# Mutating a helical minibinder against a Paenibacillus BclA C-terminal domain

Target, a BclA C-terminal domain-containing protein from Paenibacillus: MDNVTANSLSAFSSASQLLKAGVPIAFHEITAKNGKGITLIEGTGDIHLSPNAVYFVSYSIGVTIPKDYNEVTTILSLNNEVLNSSLSSNSNFPPGVSGNLSGSAIVNTKTGPNILTLVGEFGETVYDNACINIVRIA

Starting binder, 67 residues: SKQKILRYEGMLNFLEYNISRAEAAVEAGEEEGDEDYLEGAEKQLERVEDKYEDMLEAYEKYKEENQ

A model of the two together, with the target as the first chain:
Amino acid sequence: MDNVTANSLSAFSSASQLLKAGVPIAFHEITAKNGKGITLIEGTGDIHLSPNAVYFVSYSIGVTIPKDYNEVTTILSLNNEVLNSSLSSNSNFPPGVSGNLSGSAIVNTKTGPNILTLVGEFGETVYDNACINIVRIA
Amino acid sequence: SKQKILRYEGMLNFLEYNISRAEAAVEAGEEEGDEDYLEGAEKQLERVEDKYEDMLEAYEKYKEENQ
């Protein structure tokens, strides 16, 4: 059975979160979890991935353009490396405008720590309705 | 431009946060005596410190060229 079973995790937060760039967005509720390869403590943003594997990651999140900016961005990061394929942005809008961002990445994990986070690239931004889905694909 | 300066500052803040996390991982590896984990954590710390230095250099160069 384990030979054909994928590891997966879905998590969500309905909380409004005011966060500086680089600070991981938190997920307050694990809504689905299968297998042992993906772990998260509810209310935190550090998602631990088993080493030597391949994962597909998808996120969706509400954002509000921060004060003094005309854009907002989100991106996935693995161990301090942003995953450019997951970058999402909303631009050319005044501060205070709300929208939704989404992105995805294929993540290859290595020996040692593998900590996946979702972060904003700049500004102090309000996030809401954060959702992330992770599936091991190899 | 102001937006590009803010982007650099955000990325530096991100790397500072990851340095702190990598330092905590090294400390945890030392405390538990887990040599494989510790080796990985130490490599992560070195890599993120190098990226921070490179980003800081790029940021300072940009400020000097665009003031």

The site combined target strand residues, including E71, S77, I115 and V119, with loops around A21–P24, D46, Y69, N79–E81, P113 and F122. The binder had two main helices and initially no reliably modelled position on the target.

All structures were computed, and binding changes reflect how a model rated each variant's interface, not measurements. Each step mutated the parent sequence, the best design up to that point.

## Step 1: F14N and E64K

F14N in helix 1 and E64K in helix 2 together underperformed in silico. Neither parent nor variant docked convincingly, so no contacts explained the difference. The starting sequence remained the parent.

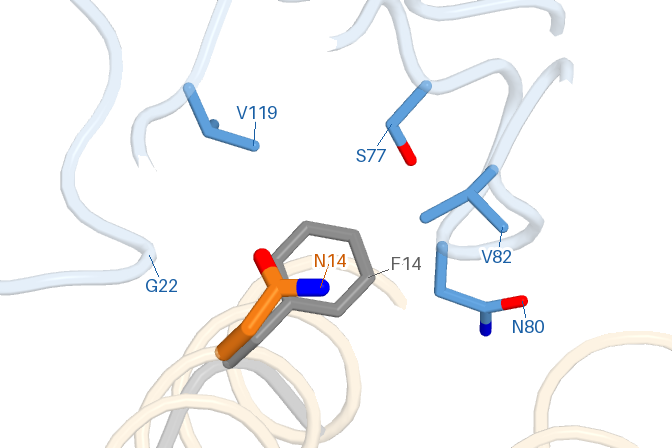
F14N near target S77, N80 and V119, with the old side chain gray, the new one orange and target residues blue. Only one of the repeated predictions is pictured each time, with dashes for its possible hydrogen bonds; the text follows the consensus of the predictions, so the two can differ.

## Step 2: R7Y and A22F

R7Y and A22F, both in helix 1, brought a large predicted gain. A well-defined complex appeared, with binder Y7 against target F122 and binder F22 against target N79, P113 and I115. The rings plausibly covered nonpolar surface better than charged arginine or small alanine, though their contributions could not be separated. Both entered the parent sequence.

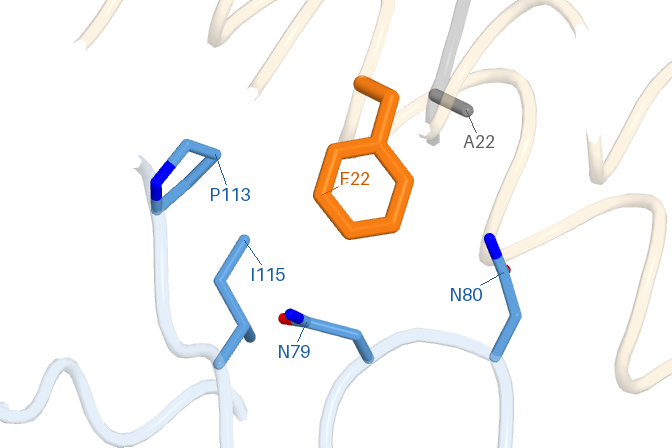
A22F with target N79, N80, P113 and I115.

## Step 3: K51E

With K51E in helix 2, predicted affinity decreased sharply. The lysine had formed a salt bridge with target E81 and a hydrogen bond to the target N80 backbone. Glutamate would likely repel E81, and the variant had no dependable placement. K51 stayed.

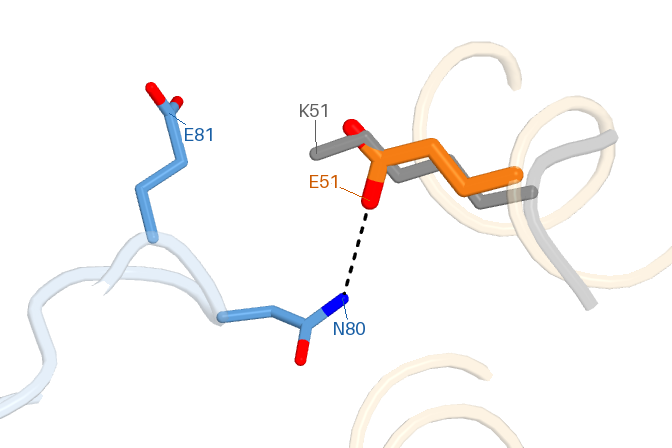
K51E beside target N80 and E81.

## Step 4: F14Y

F14Y was predicted to weaken binding greatly. The phenylalanine had rested against target S77 and N80, whereas the tyrosine variant did not dock reliably. The added hydroxyl may have lacked room or a hydrogen-bond partner. F14 was retained.

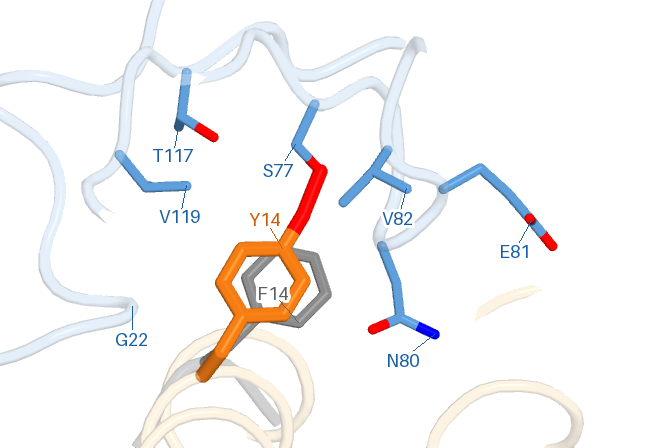
F14Y among target G22, S77, N80 and V119.

## Step 5: A41F

A41F in helix 2 produced a large predicted loss. The alanine had sat against target P113, probably too closely to admit a ring, and the modelled arrangement became uncertain. The parent sequence was unchanged.

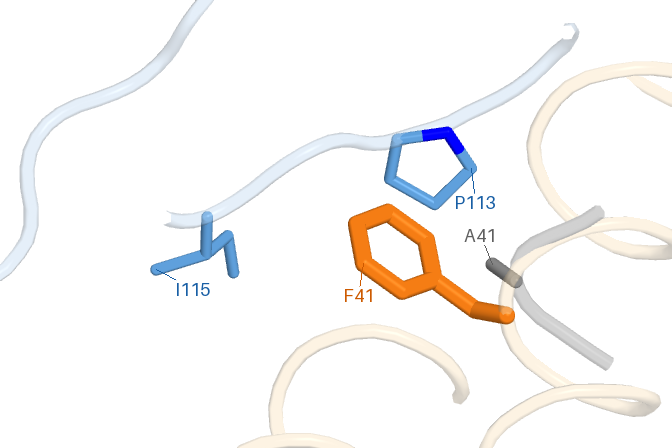
A41F next to target P113 and I115.

## Step 6: Q3Y and Y37R

The pair Q3Y and Y37R underperformed badly in silico and was discarded. Binder Q3, early in helix 1, had made no consistent contact, while Y37 in helix 2 had covered target G112 and P113. Losing that aromatic cover might explain why no clear complex formed, but neither mutation was isolated here.

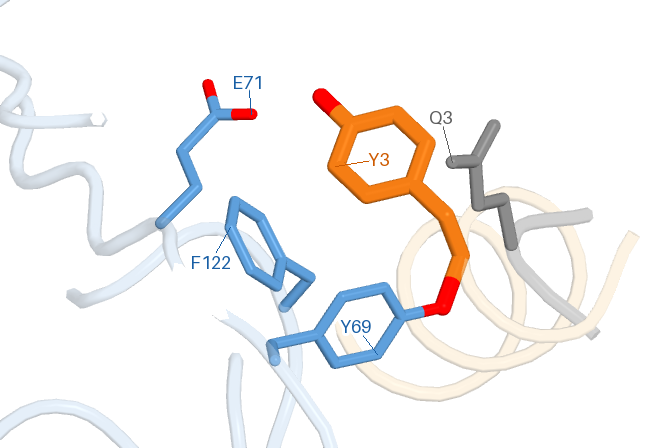
Q3Y near target Y69, E71 and F122.

## Step 7: L6R and Y37F

L6R with Y37F was predicted to diminish binding substantially. Binder L6 in helix 1 had leaned on target Y69, and Y37 on target G112 and P113. The variant's placement was unreliable, leaving open whether the new charge, the missing hydroxyl or both mattered. Neither mutation was kept.

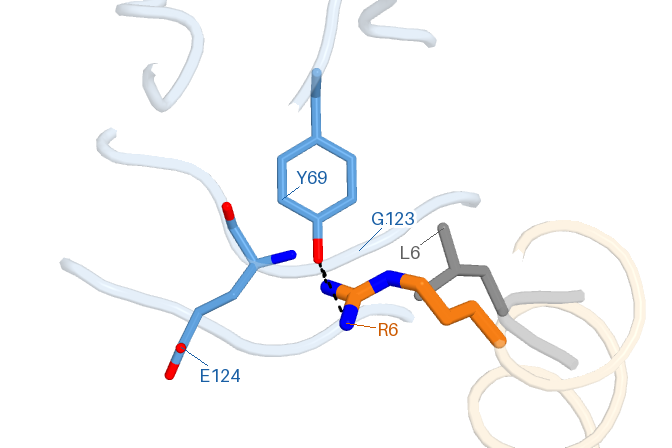
L6R with target Y69, G123 and E124.

## Step 8: G10A

Predicted affinity fell steeply with G10A in helix 1. The glycine had grazed target A21 and G22, and alanine only brushed target A21 and E121. Farther away, binder N18 and K51 lost hydrogen bonds to the target backbone, and binder Q44 left target N79. Alanine usually stabilizes helices, but here even a methyl group seemed to shift the binder's seating. G10 stayed.

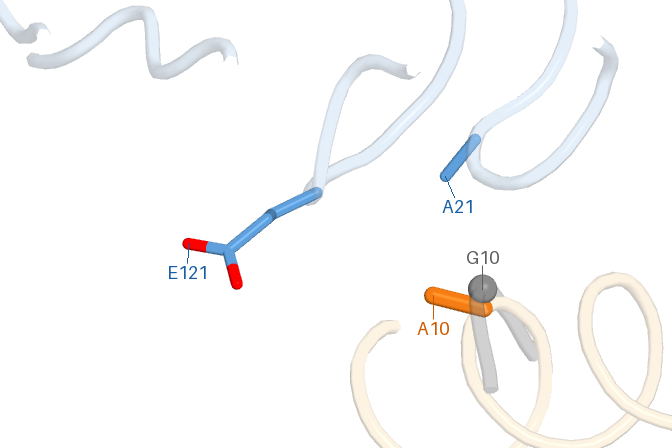
G10A beside target A21 and E121.

## Step 9: R21S

R21S in helix 1 outperformed the parent sequence in silico. The arginine had contacted target I115 and formed a salt bridge with target D46; serine hydrogen-bonded to D46 instead. Binder Y17 also gained packing and a hydrogen bond with D46, and binder F14 reached target V119, although binder N18 lost hydrogen bonds at target N79 and N80 and Y17 left target V23. The smaller side chain may have let its neighbors settle more favorably. R21S was carried forward.

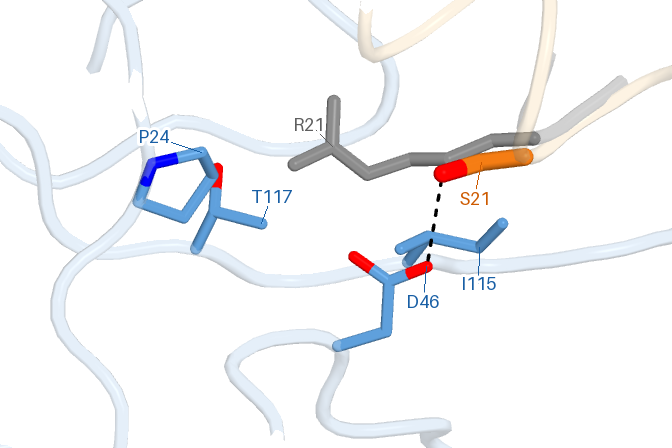
R21S with target P24, D46, I115 and T117.

## Step 10: Q3L and Y17E

Combining Q3L and Y17E gave a large predicted loss. Binder Q3 had only skimmed target E71 and F122, but Y17 had lain against target P24 and hydrogen-bonded to target D46. Replacing that ring with an acid beside D46 was the likelier, unproven, reason that docking became uncertain. Both mutations were dropped.

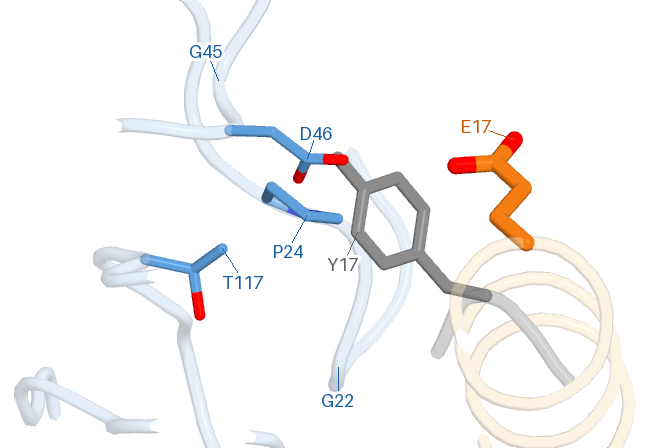
Y17E near target P24, G45 and D46.

## Step 11: Q3M

Q3M left predicted affinity essentially unchanged. Methionine packed against target F122, which glutamine had hardly reached, but this extra nonpolar contact apparently added little. The parent sequence kept Q3.

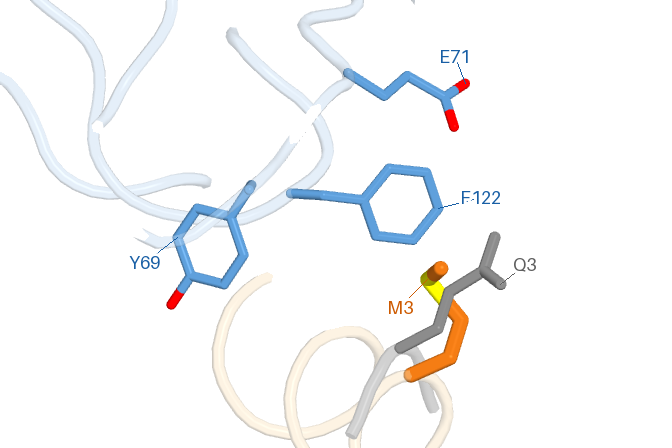
Q3M with target Y69, E71 and F122.

## Step 12: F14I and Y17R

F14I and Y17R together were predicted to weaken binding markedly. Binder F14 had nestled among target G22, S77, N80 and V119, and Y17 had engaged target P24 and D46. No convincing complex remained. Arginine could in principle pair with D46, but neither replacement offered a flat ring, and either might have been responsible. Both aromatics stayed.

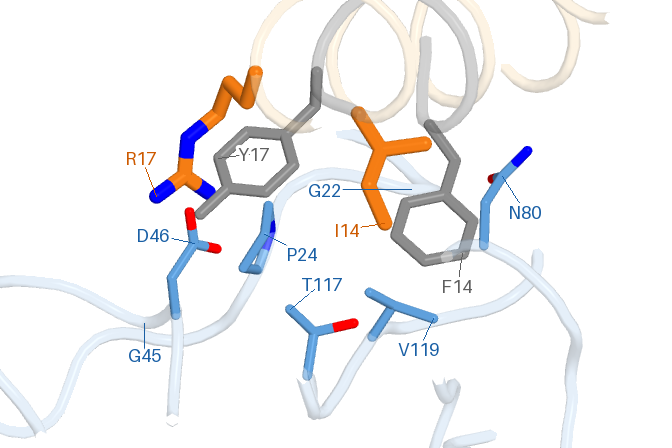
F14I and Y17R among target G22, P24, D46, N80 and V119.

## Step 13: Q3Y

On its own, Q3Y made no appreciable difference to predicted binding and was not adopted. Tyrosine exchanged glutamine's glancing contacts for a hydrogen bond to target N70. This tolerance pointed toward Y37R as the problem in step 6, although the parent sequence had since changed.

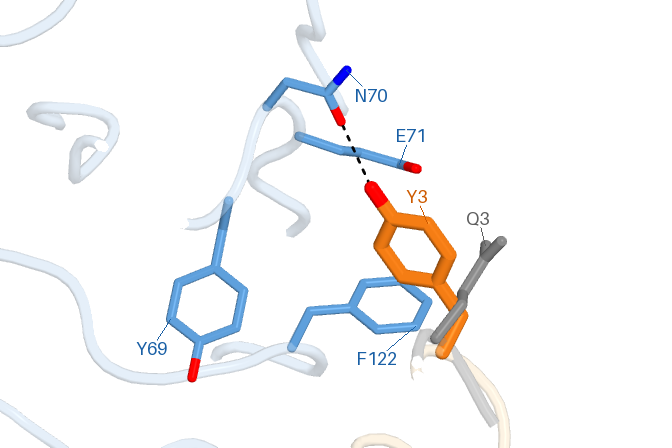
Q3Y beside target Y69, N70, E71 and F122.

## Step 14: A25K

A25K in helix 1 underperformed by a wide margin in silico. Like binder A41, this alanine had lain against target P113. A long, charged side chain probably could not fit that close nonpolar contact, and the binder lost its defined position. A25 was retained.

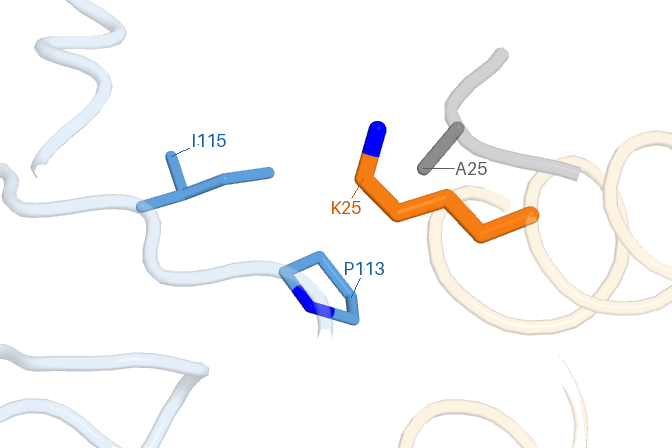
A25K next to target P113 and I115.

## Step 15: N13M and F22V

For N13M with F22V, predicted affinity decreased greatly and docking was unreliable. Binder N13 had touched target G22 and hydrogen-bonded to the target A21 backbone, a bond methionine's side chain cannot supply. Valine was probably too short to span target N79, P113 and I115 as binder F22 had. The effects were inseparable, and the pair was discarded.

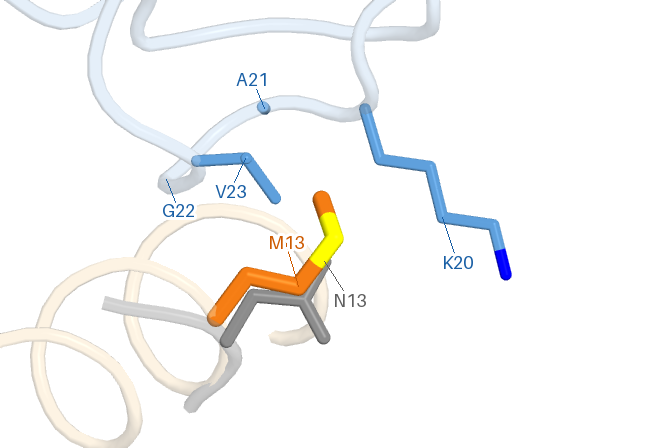
N13M, laid onto the earlier design's pose, near target K20, A21, G22 and V23.

## Step 16: L6H and G10H

A large predicted loss followed L6H and G10H. Binder H6 kept leucine's contact with target Y69 and added a hydrogen bond, while H10 pressed against target A21 and E121. However, binder N13 left target G22, and binder K51 lost its bond to the target N80 backbone. The echo of G10A suggested crowding at position 10, without ruling out L6H. The parent sequence stood.

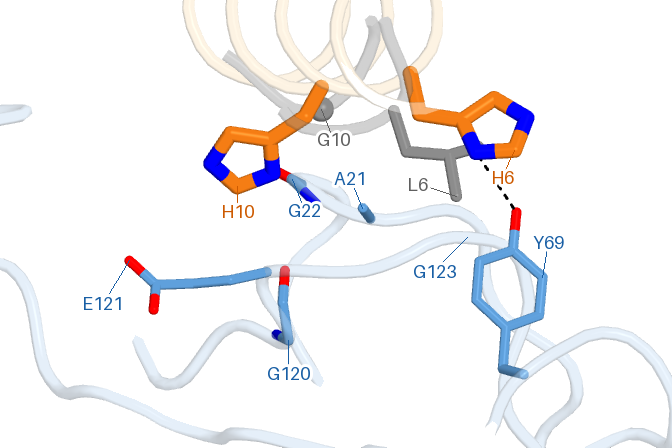
G10H and L6H with target A21, G22, Y69 and E121.

## Step 17: L6N

L6N performed about as well as the parent sequence in silico. Asparagine still lay against target Y69 and also hydrogen-bonded to it, perhaps offsetting the loss of leucine's nonpolar surface. L6 stayed.

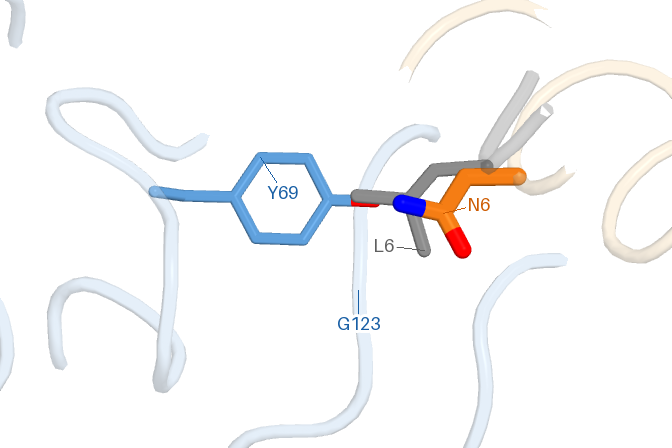
L6N beside target Y69 and G123.

## Step 18: Q3R

Q3R was predicted to boost binding. Where glutamine had made only fleeting contact, arginine packed against target Y69 and F122 and formed a salt bridge with target E71. Binder K2, Y7 and F14 also gained contacts with target Y69, E121 and P24, respectively. Since methionine and tyrosine had changed little, the positive charge probably made the difference. Q3R joined the parent sequence.

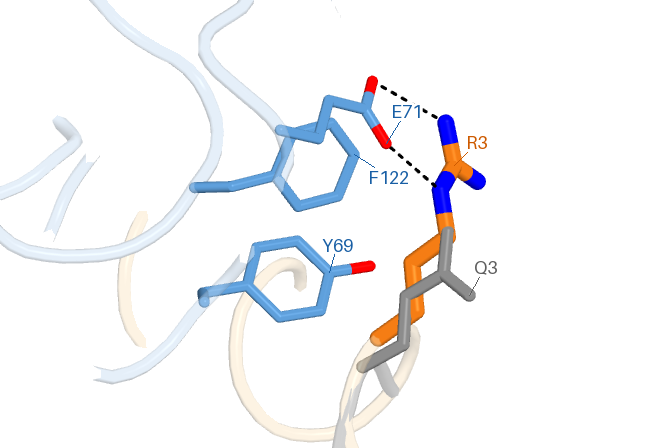
Q3R with target Y69, E71 and F122.

## Step 19: G10L

G10L was predicted to diminish binding severely and was not kept. Leucine packed against target A21 and E121, and binder V48 reached target N80. Meanwhile, binder K2 lost its hold on target D68 and Y69, and binder Y7 left target E121. Again, a side chain at position 10 appeared to displace contacts elsewhere.

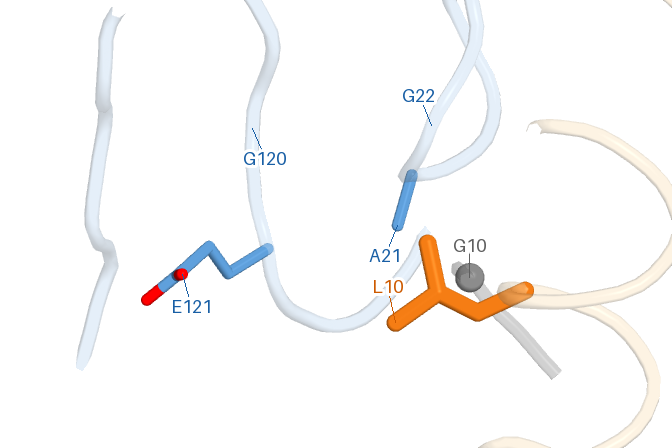
G10L among target A21, G22, G120 and E121.

## What this target wants from a binder

The best design came from step 18 and carried Q3R, R7Y, R21S and A22F. It had a confidently modelled interface and far outperformed the start in silico.

Final binder: SKRKILYYEGMLNFLEYNISSFEAAVEAGEEEGDEDYLEGAEKQLERVEDKYEDMLEAYEKYKEENQ

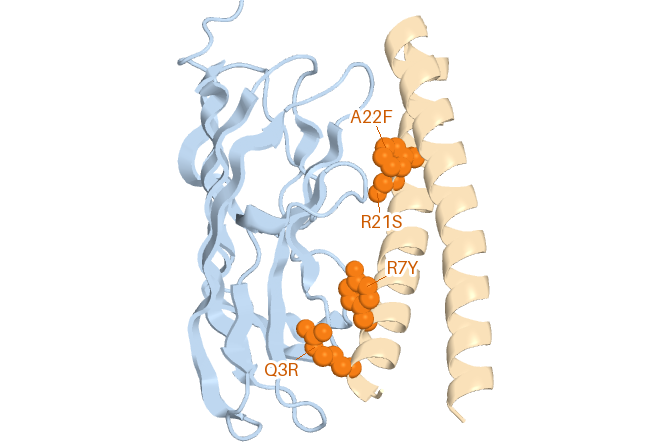
The final complex, with the target pale blue, the binder pale orange and side chains that differ from the start as orange spheres.

The predictions favored aromatic rings along binder helix 1: Y7 against target E121 and F122, F14 over target S77 and V119, Y17 at target P24 and D46, and F22 across target N79, P113 and I115. Binder Y37 in helix 2 also covered P113. Only F14 was mutated alone, so the evidence for the others came from contacts and paired mutations.

Near target acids, the predictions favored binder R3 at E71 and K51 at E81, which binder R47 also engaged. At target D46, however, a small hydrogen-bonding serine at binder position 21 was preferred to arginine. Binder N13 and N18 supplied hydrogen bonds to target A21 and N80, and position 6 accepted leucine or asparagine against target Y69.

Close approaches favored small binder residues: glycine at 10, and alanine at 25 and 41 beside target P113. The predictions argued against enlarging these, adding a hydroxyl to binder F14, or placing an acid opposite target E81.